The target is small ribosomal subunit protein bS6c.

Target sequence: MKQILKTNSYESMVILSSQCTETELKTIALSYAKQLKKLGASDISVISRGRRDFAYPAKNSKTGYFVEMYFNCSPQILPNYETKLKLDKNVIRSLITNLKKN

Starting minibinder sequence: NEKKKEEARLILSMMKALLEVFKEKKEEAKRKGLDKKEIERTAKSYEKVLKEMMKEYLENAGDDKELLKEGKEFAKEIKKEFQ

The two are predicted to dock like this:
């Protein structure tokens, strides 16, 4: 079966739990890059926006680690990727932006 | 209750962090000369998420005067940033 799918450029912002060490966060980010590649994404890059304190209120502060994933893929794989993010207990919140229709 | 108020405070803090990330991305786009349509699509995505989080915030804030005031002030900041 020949699959010729139109691809778009996406950004996925993923906010990861403060309970992860930096090494664990890097591993999680790489695992998502591998999953995106397995789903058919290309031109994958990962950029850390760093750890940011949710310092309000200070006594129960939580932090999040903001990771940007850039990739090209068919829109049809996004529901699978989004489901994986929603099921991951380490993911506090995520969003996906369609940066460019190719 | 107090658990909902704590959740509201966390949501607001996340919204503020997310807005700051967007501002950073916008400045980077200006420096790199990136396509204005790409910036507009990013802005629409961030605005949508922030508005969804504001609704969640307000649900958790309930009738708390201070949380409602903080939400109103941040809503002005969202409006200013995204016109």
């Amino acid at each position: 079966m020949k699959q010729i799918l139109k691809t778009n450029s996406y950004e996925s912002m993923v906010i990861l739990s403060s309970q992860c060490t930096e090494t664990e966060l890097k591993t999680i980010a790489l695992s998502y890059a591998k999953q995106l590649k397995k789903l058919g994404a290309s031109d994958i890059s990962v950029i850390s926006r760093g750890r940011r304190d949710f310092a309000y209120p200070a006594k129960n502060s939580k932090t999040g680690y903001f990771v940007e994933m850039y990739f090209n893929c068919s829109p049809q794989i996004l529901p699978n990727y989004e489901t994986k993010l929603k099921l991951d207990k380490n993911v506090i919140r995520s969003l996906i932006t369609n940066l460019k229709k190719n | 209750n107090e658990k909902k108020k704590e959740e509201a405070r966390l949501i607001l803090s996340m919204m503020k962090a997310l807005l700051e990330v967007f501002k950073e991305k916008k400045e980077e786009a200006k420096r790199k000369g990136l396509d204005k349509k790409e910036i507009e699509r990013t802005a629409k995505s961030y605005e949508k998420v922030l508005k969804e989080m504001m609704k969640e915030y307000l649900e958790n804030a309930g009738d708390d005067k201070e949380l409602l005031k903080e939400g109103k002030e941040f809503a002005k900041e969202i409006k200013k940033e995204f016109q």

All structures and binding effects described here are computational predictions, not experimental measurements.

## Variant 1: L10F/E24W/E28D/E56R

With L10F/E24W/E28D/E56R, predicted affinity decreases sharply from the starting design, our first template. In that template, binder L10 rests against target F54 and K62, while E24, E28 and E56 form salt bridges with target R52, R49 and R93, respectively. The variant cannot be placed reliably, so its contacts are unknown. Disrupted charge pairing is a plausible cause, but no single change can be blamed.

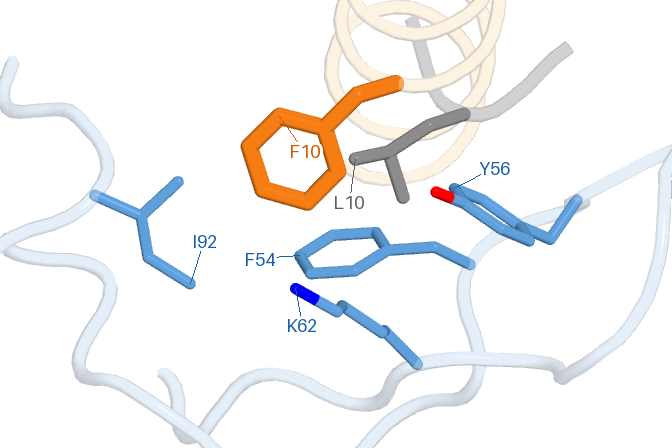
L10F near target F54 and K62, with the old side chain gray, the new one orange and target residues blue. The close-ups each come from a single predicted structure, whose polar contacts are dashed; a bond that most other predictions lack is treated as absent in the text.

## Variant 2: S13E

S13E is computed to be unfavorable. The serine, in binder helix 1, touches target F54 and hydrogen-bonds to the backbone of target A55. Glutamate keeps only the F54 contact here, so the missing bond may explain the cost.

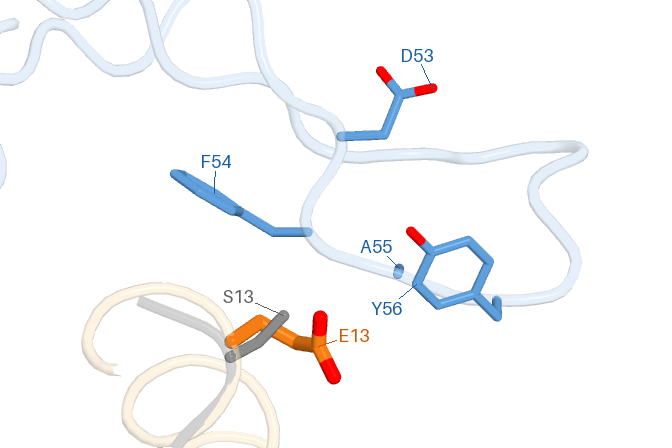
S13E beside target F54, A55 and Y56.

## Variant 3: R9K/E24N/V49I/M53I

R9K/E24N/V49I/M53I weakens the modelled interaction. Binder K9 still meets target Y56, but neutral N24 gives up the salt bridge to target R52. On helix 2, position 49 moves from target L95 to T97 and position 53 from target R93 to L95, while binder S45 loses its bond to the target I96 backbone. Both the lost polar contacts and the repacking could contribute.

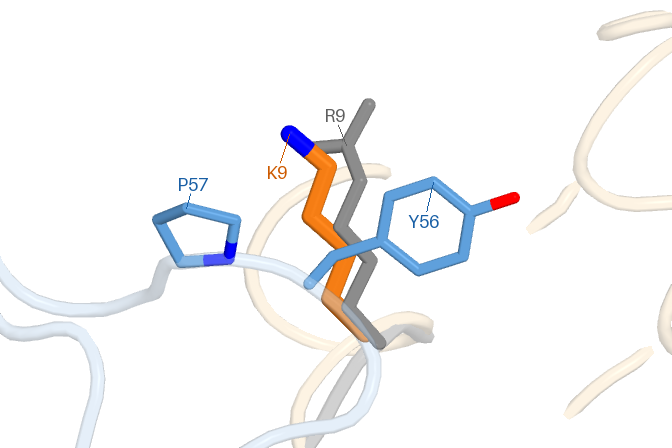
R9K near target Y56 and P57, with the old binder superimposed on the new pose.

## Variant 4: E28R

Predicted affinity decreases with E28R. The salt bridge to target R49 gives way to two neighboring positive charges, which probably repel. Farther along helix 1, binder S13 loses its bond to target A55, and binder A17 leaves target F54.

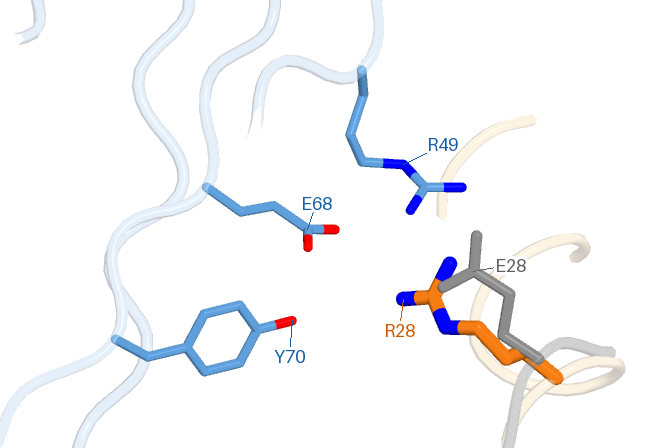
E28R with target R49, E68 and Y70.

## Variant 5: E6R/L10V/E28L/Y46W

The combination E6R/L10V/E28L/Y46W is computed to be unfavorable. Binder R6 only grazes target Y56, and position 10 trades target F54 and K62 for Y56 and A58. Position 46 leaves target L95 and hydrogen-bonds to target E11. Leucine at 28 cannot pair with target R49, a loss that may help outweigh the new bond.

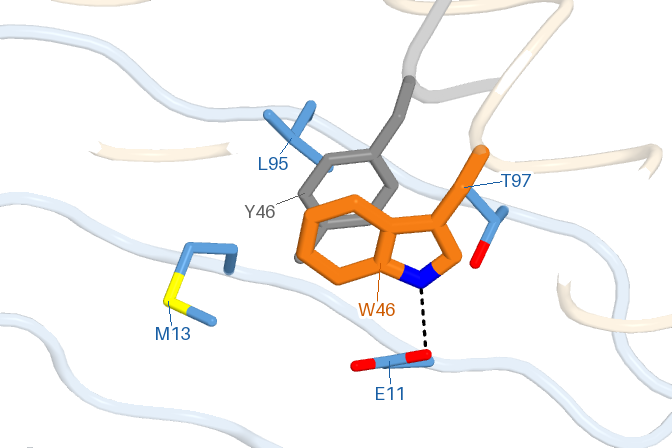
Y46W among target E11, M13 and L95.

## Variant 6: M14E

M14E increases predicted affinity and is carried into the template. Methionine lies against target F54 and I92; glutamate keeps the F54 contact and adds a salt bridge to target R93. That pairing likely explains the gain: an apparently hydrophobic position can benefit from a charge when a partner is within reach.

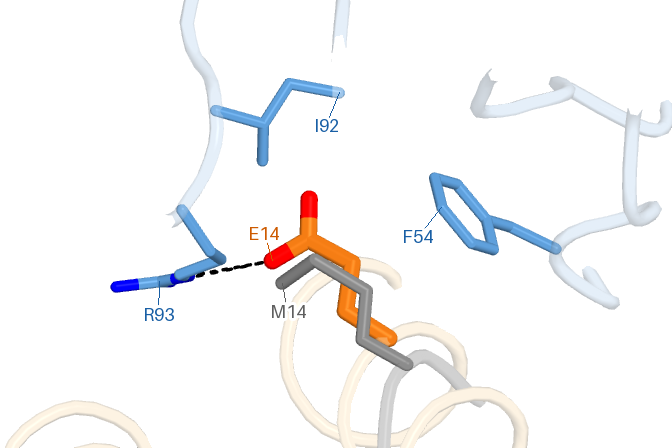
M14E with target F54, I92 and R93.

## Variant 7: R41D/M53E

The modelled interaction gets weaker with R41D/M53E. Binder E53 keeps methionine's contact with target R93 and adds a salt bridge. However, the short D41 loses arginine's hydrogen bond to the target L99 backbone, and binder E38 also leaves L99. Another acid may add little at R93, which already pairs with binder E14 and E56.

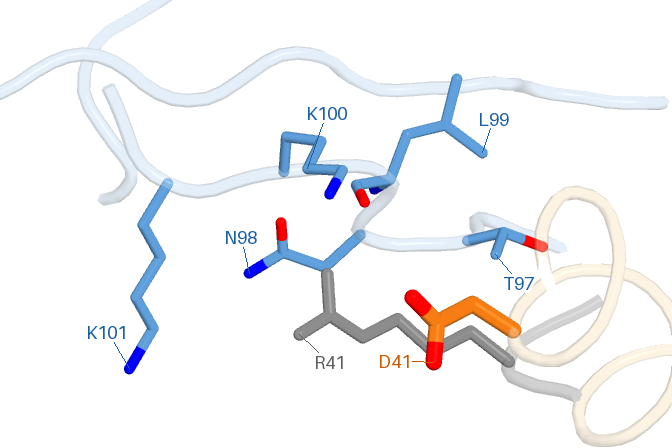
R41D beside target T97, N98 and L99.

## Variant 8: R9I/E28Y/R41T/T42M

R9I/E28Y/R41T/T42M lowers predicted affinity. Binder position 9 loses its contact with target P57, 28 its salt bridge to target R49, and 41 its bond to the target L99 backbone. M42, like the threonine it replaces, only brushes the target. A new bond from binder Y46 to target E11 apparently cannot compensate.

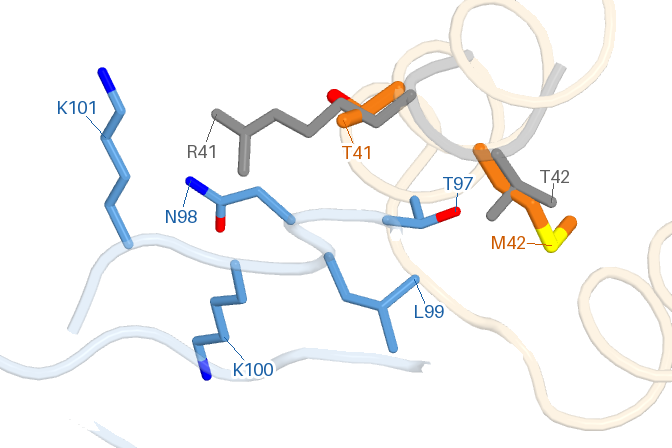
R41T/T42M near target T97, N98 and L99.

## Variant 9: L10S/A17V/V21I/K25Y

L10S/A17V/V21I/K25Y is computed to be unfavorable. The binder shifts, position 10 moves to target A58, and the larger V17 and I21 reach more of the surface around target R52 and F66. Tyrosine at 25 loses lysine's salt bridges to target E11 and E68 and its hydrogen bond to target Y70. Extra packing seems a poor substitute for that network.

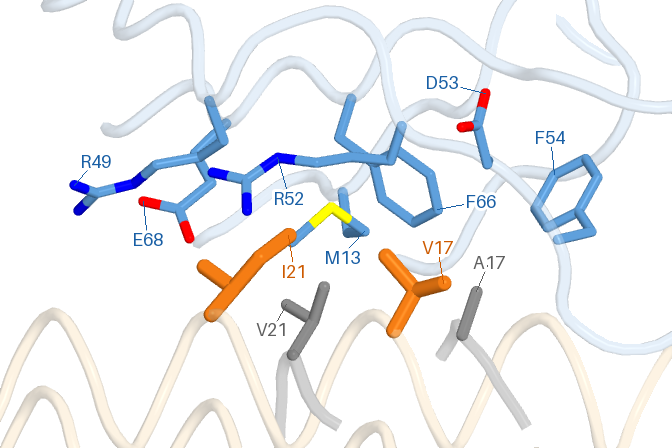
A17V/V21I facing target R49, R52, F54 and F66.

## Variant 10: S45I

With S45I, the modelled interaction gets weaker. Serine hydrogen-bonds to target T97 and the I96 backbone, whereas isoleucine offers only nonpolar contact with target L95 and T97. Binder L18 gains contact with L95 too, yet this target strand appears to prefer a hydrogen-bonding partner at binder position 45.

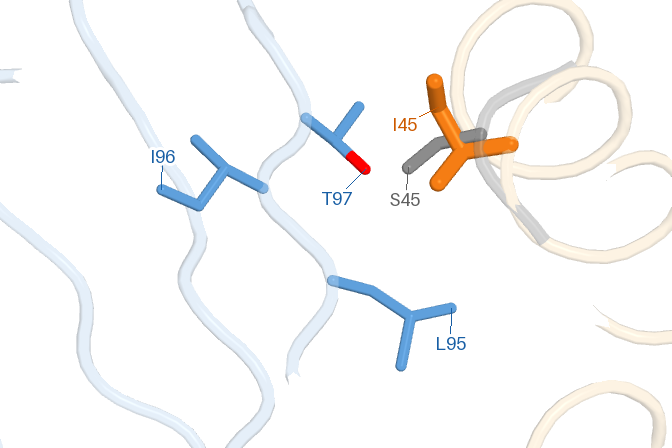
S45I against target L95, I96 and T97.

## Variant 11: R41Y

R41Y decreases predicted affinity. Tyrosine lies against target L99 but loses arginine's bond to its backbone. Aspartate and threonine also lose that bond in their combinations, and this isolated change supports the inference that it is useful.

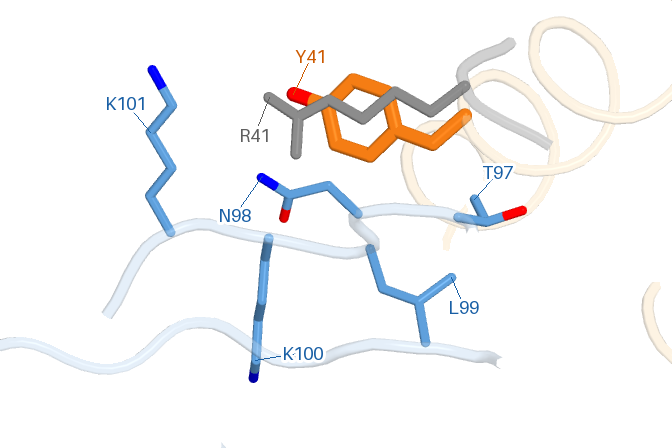
R41Y alongside target N98, L99 and K101.

## Variant 12: S13E/T42S

S13E/T42S strengthens the modelled interaction, and both changes join M14E in the template. Binder T42 hardly reaches the target, while S42 hydrogen-bonds to target E11. Binder E13 keeps target F54 but loses the A55 backbone bond. Binder A17, V21 and K25 gain packing with target R52, R49 and E68, respectively. Since S13E alone is computed to be unfavorable on the earlier template, T42S may drive the gain, but it is not tested alone and the background now differs.

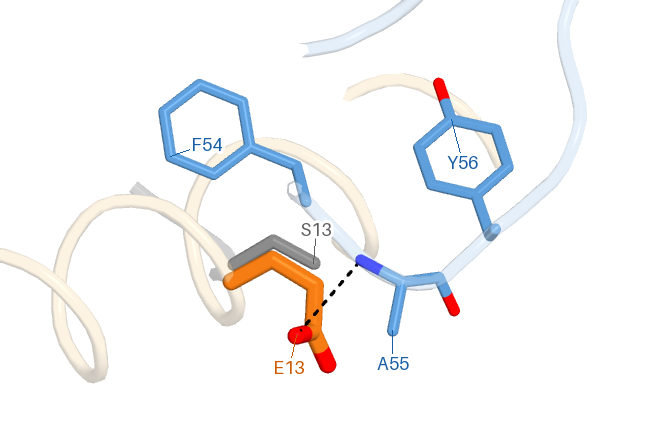
S13E next to target F54, A55 and Y56.

## Variant 13: L10G

L10G leaves predicted affinity about the same, so the template stays. Leucine's contacts with target F54 and K62 disappear, and glycine only skims the target loop at Y56 to A58. Binder E14 shifts its packing from target F54 to R93. The leucine side chain seems dispensable here.

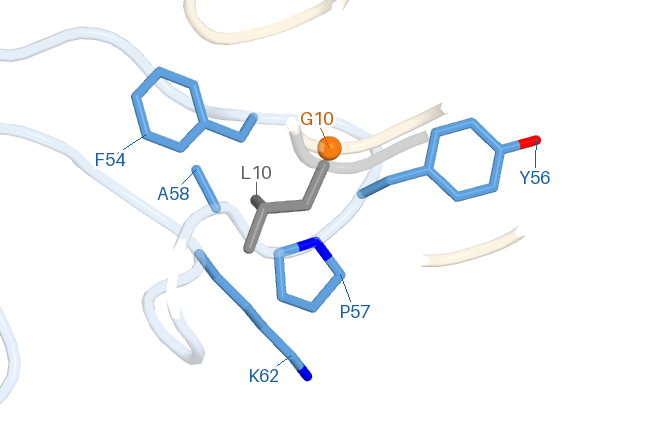
L10G near target F54, Y56, A58 and K62.

## Variant 14: L10S/E13S/V21I/K25R

L10S/E13S/V21I/K25R is computed to be strongly unfavorable. Binder S10 and S13 gain hydrogen bonds to the target backbone at P57 and Y56, and I21 keeps target F66 while exchanging R49 for R52. Binder R25 retains the salt bridges to target E11 and E68, but loses packing on E68 and sits near positive target R49. These contacts do not readily explain so large a drop.

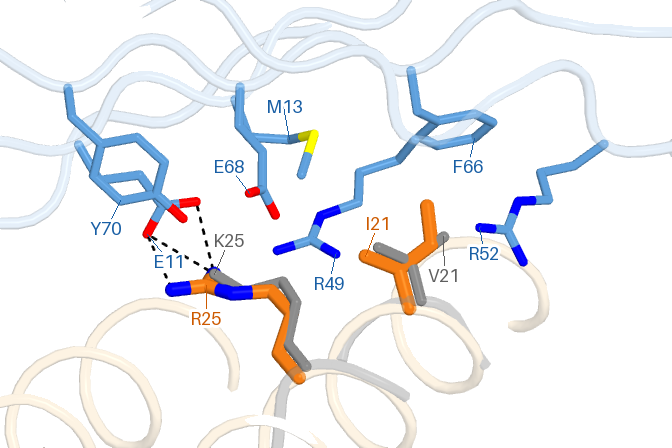
V21I/K25R with target E11, R49, F66 and E68.

## Variant 15: L10G/E38I/S42R/S45N

Predicted affinity increases with L10G/E38I/S42R/S45N, which becomes the template. Binder R42 turns a hydrogen bond with target E11 into a salt bridge. N45 keeps the bond to target T97 and reaches the I96 backbone, which serine no longer does in the preceding template. I38 gives target L99 a nonpolar neighbor in place of glutamate, and G10 again gives up target F54 and K62. As L10G alone is roughly neutral, the helix 2 changes probably supply the gain, though their shares are unknown.

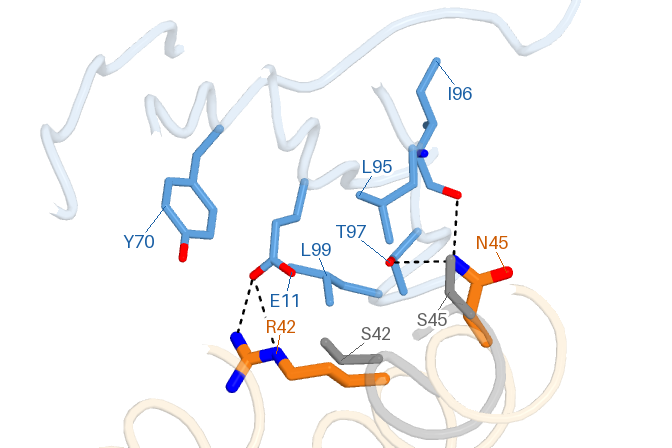
S42R/S45N with target E11, I96 and T97.

## Variant 16: E7I/E14K

E7I/E14K makes the modelled interaction much weaker. Binder position 7 loses only a marginal contact with target K59. Lysine at 14 touches target F54 and I92 but cannot keep the salt bridge to R93. This charge reversal is the likelier cause, consistent with the result for M14E.

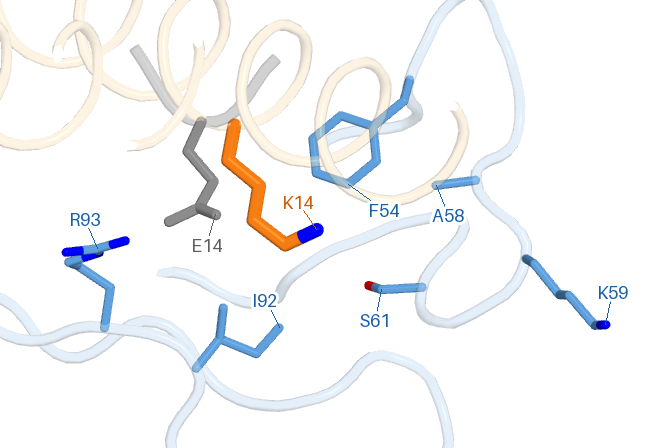
E14K among target F54, I92 and R93.

## Variant 17: E24W

E24W decreases predicted affinity steeply. Tryptophan leans on target R49 in place of the salt bridge to target R52, while binder L18 and V21 lose contact with target L95 and R52. Lost charge and added bulk may both matter, and could also account for part of the drop in variant 1.

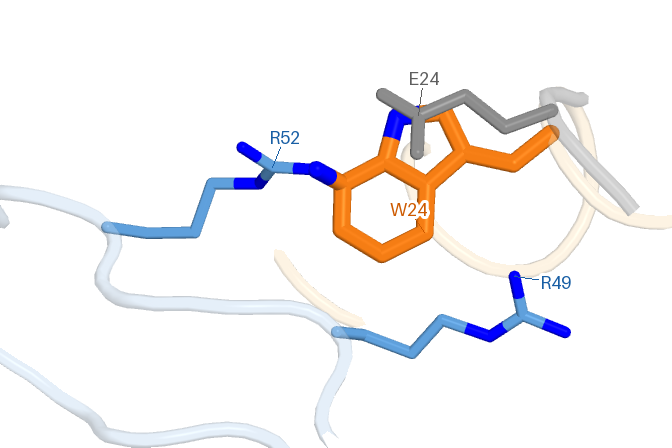
E24W beside target R49 and R52.

## Variant 18: E13Y

E13Y is computed to be unfavorable. In this template, binder E13 touches target F54, A55 and Y56 and does hydrogen-bond to the A55 backbone. Tyrosine keeps the aromatic neighbors but loses A55, suggesting that ring contacts do not replace that hold on the loop.

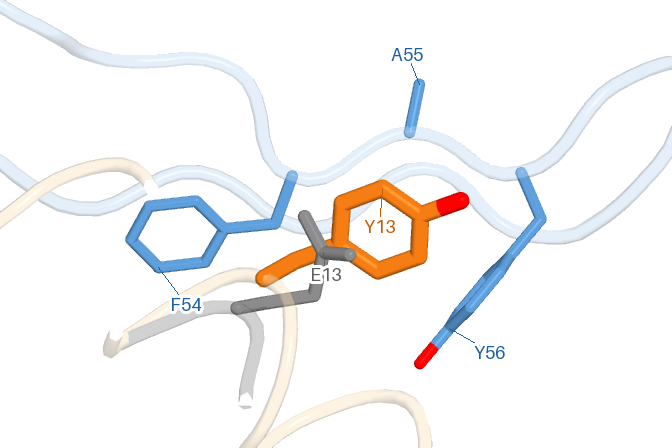
E13Y against target F54, A55 and Y56.

## Variant 19: A17V/V21Y/K25Y/E28D

With A17V/V21Y/K25Y/E28D, the modelled interaction gets weaker. Binder V17 adds contact with target F54, and Y21 reaches target M13 and R49 and hydrogen-bonds to E68. But neither Y25 nor D28 holds a lasting contact, so their salt bridges to target E11, E68 and R49 are gone. Aspartate has the same charge as glutamate but is probably too short here.

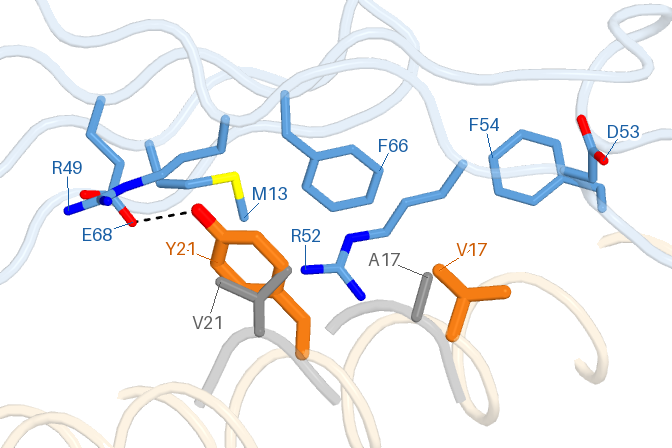
A17V/V21Y near target M13, F54, F66 and E68.

## What the predictions favor

The best design is variant 15, with predicted affinity far above the start. It carries L10G/S13E/M14E/E38I/T42R/S45N.

Final sequence: NEKKKEEARGILEEMKALLEVFKEKKEEAKRKGLDKKIIERRAKNYEKVLKEMMKEYLENAGDDKELLKEGKEFAKEIKKEFQ

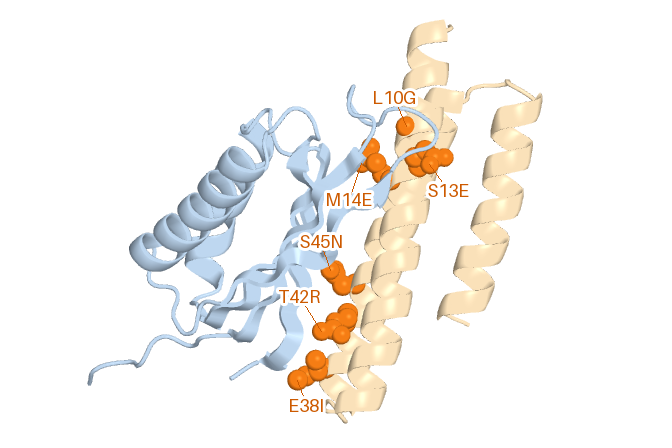
The whole final complex, with the target pale blue, the binder pale orange and side chains that differ from the start as orange spheres.

On binder helix 1, the predictions favor complementary charges: glutamates at 14, 24 and 28 for target R93, R52 and R49, and lysine at 25 for target E11, E68 and Y70, though 25 is only varied in combinations. Small nonpolar residues at 17 and 21 cover target F66. Position 13 accommodates serine or glutamate at the target A55 loop, depending on context, while 10 needs no side chain.

On helix 2, they favor a compact hydrogen-bonding residue at 45 for target I96 and T97, together with arginine at 42 for target E11, isoleucine at 38 for target L99, and arginine retained at 41. Binder Y46 and V49 join L18 around target L95, and binder M53 and E56 meet target R93.

The predictions argue against reversing or shortening the paired charges, and against trading salt bridges or backbone hydrogen bonds for bulky hydrophobic contacts.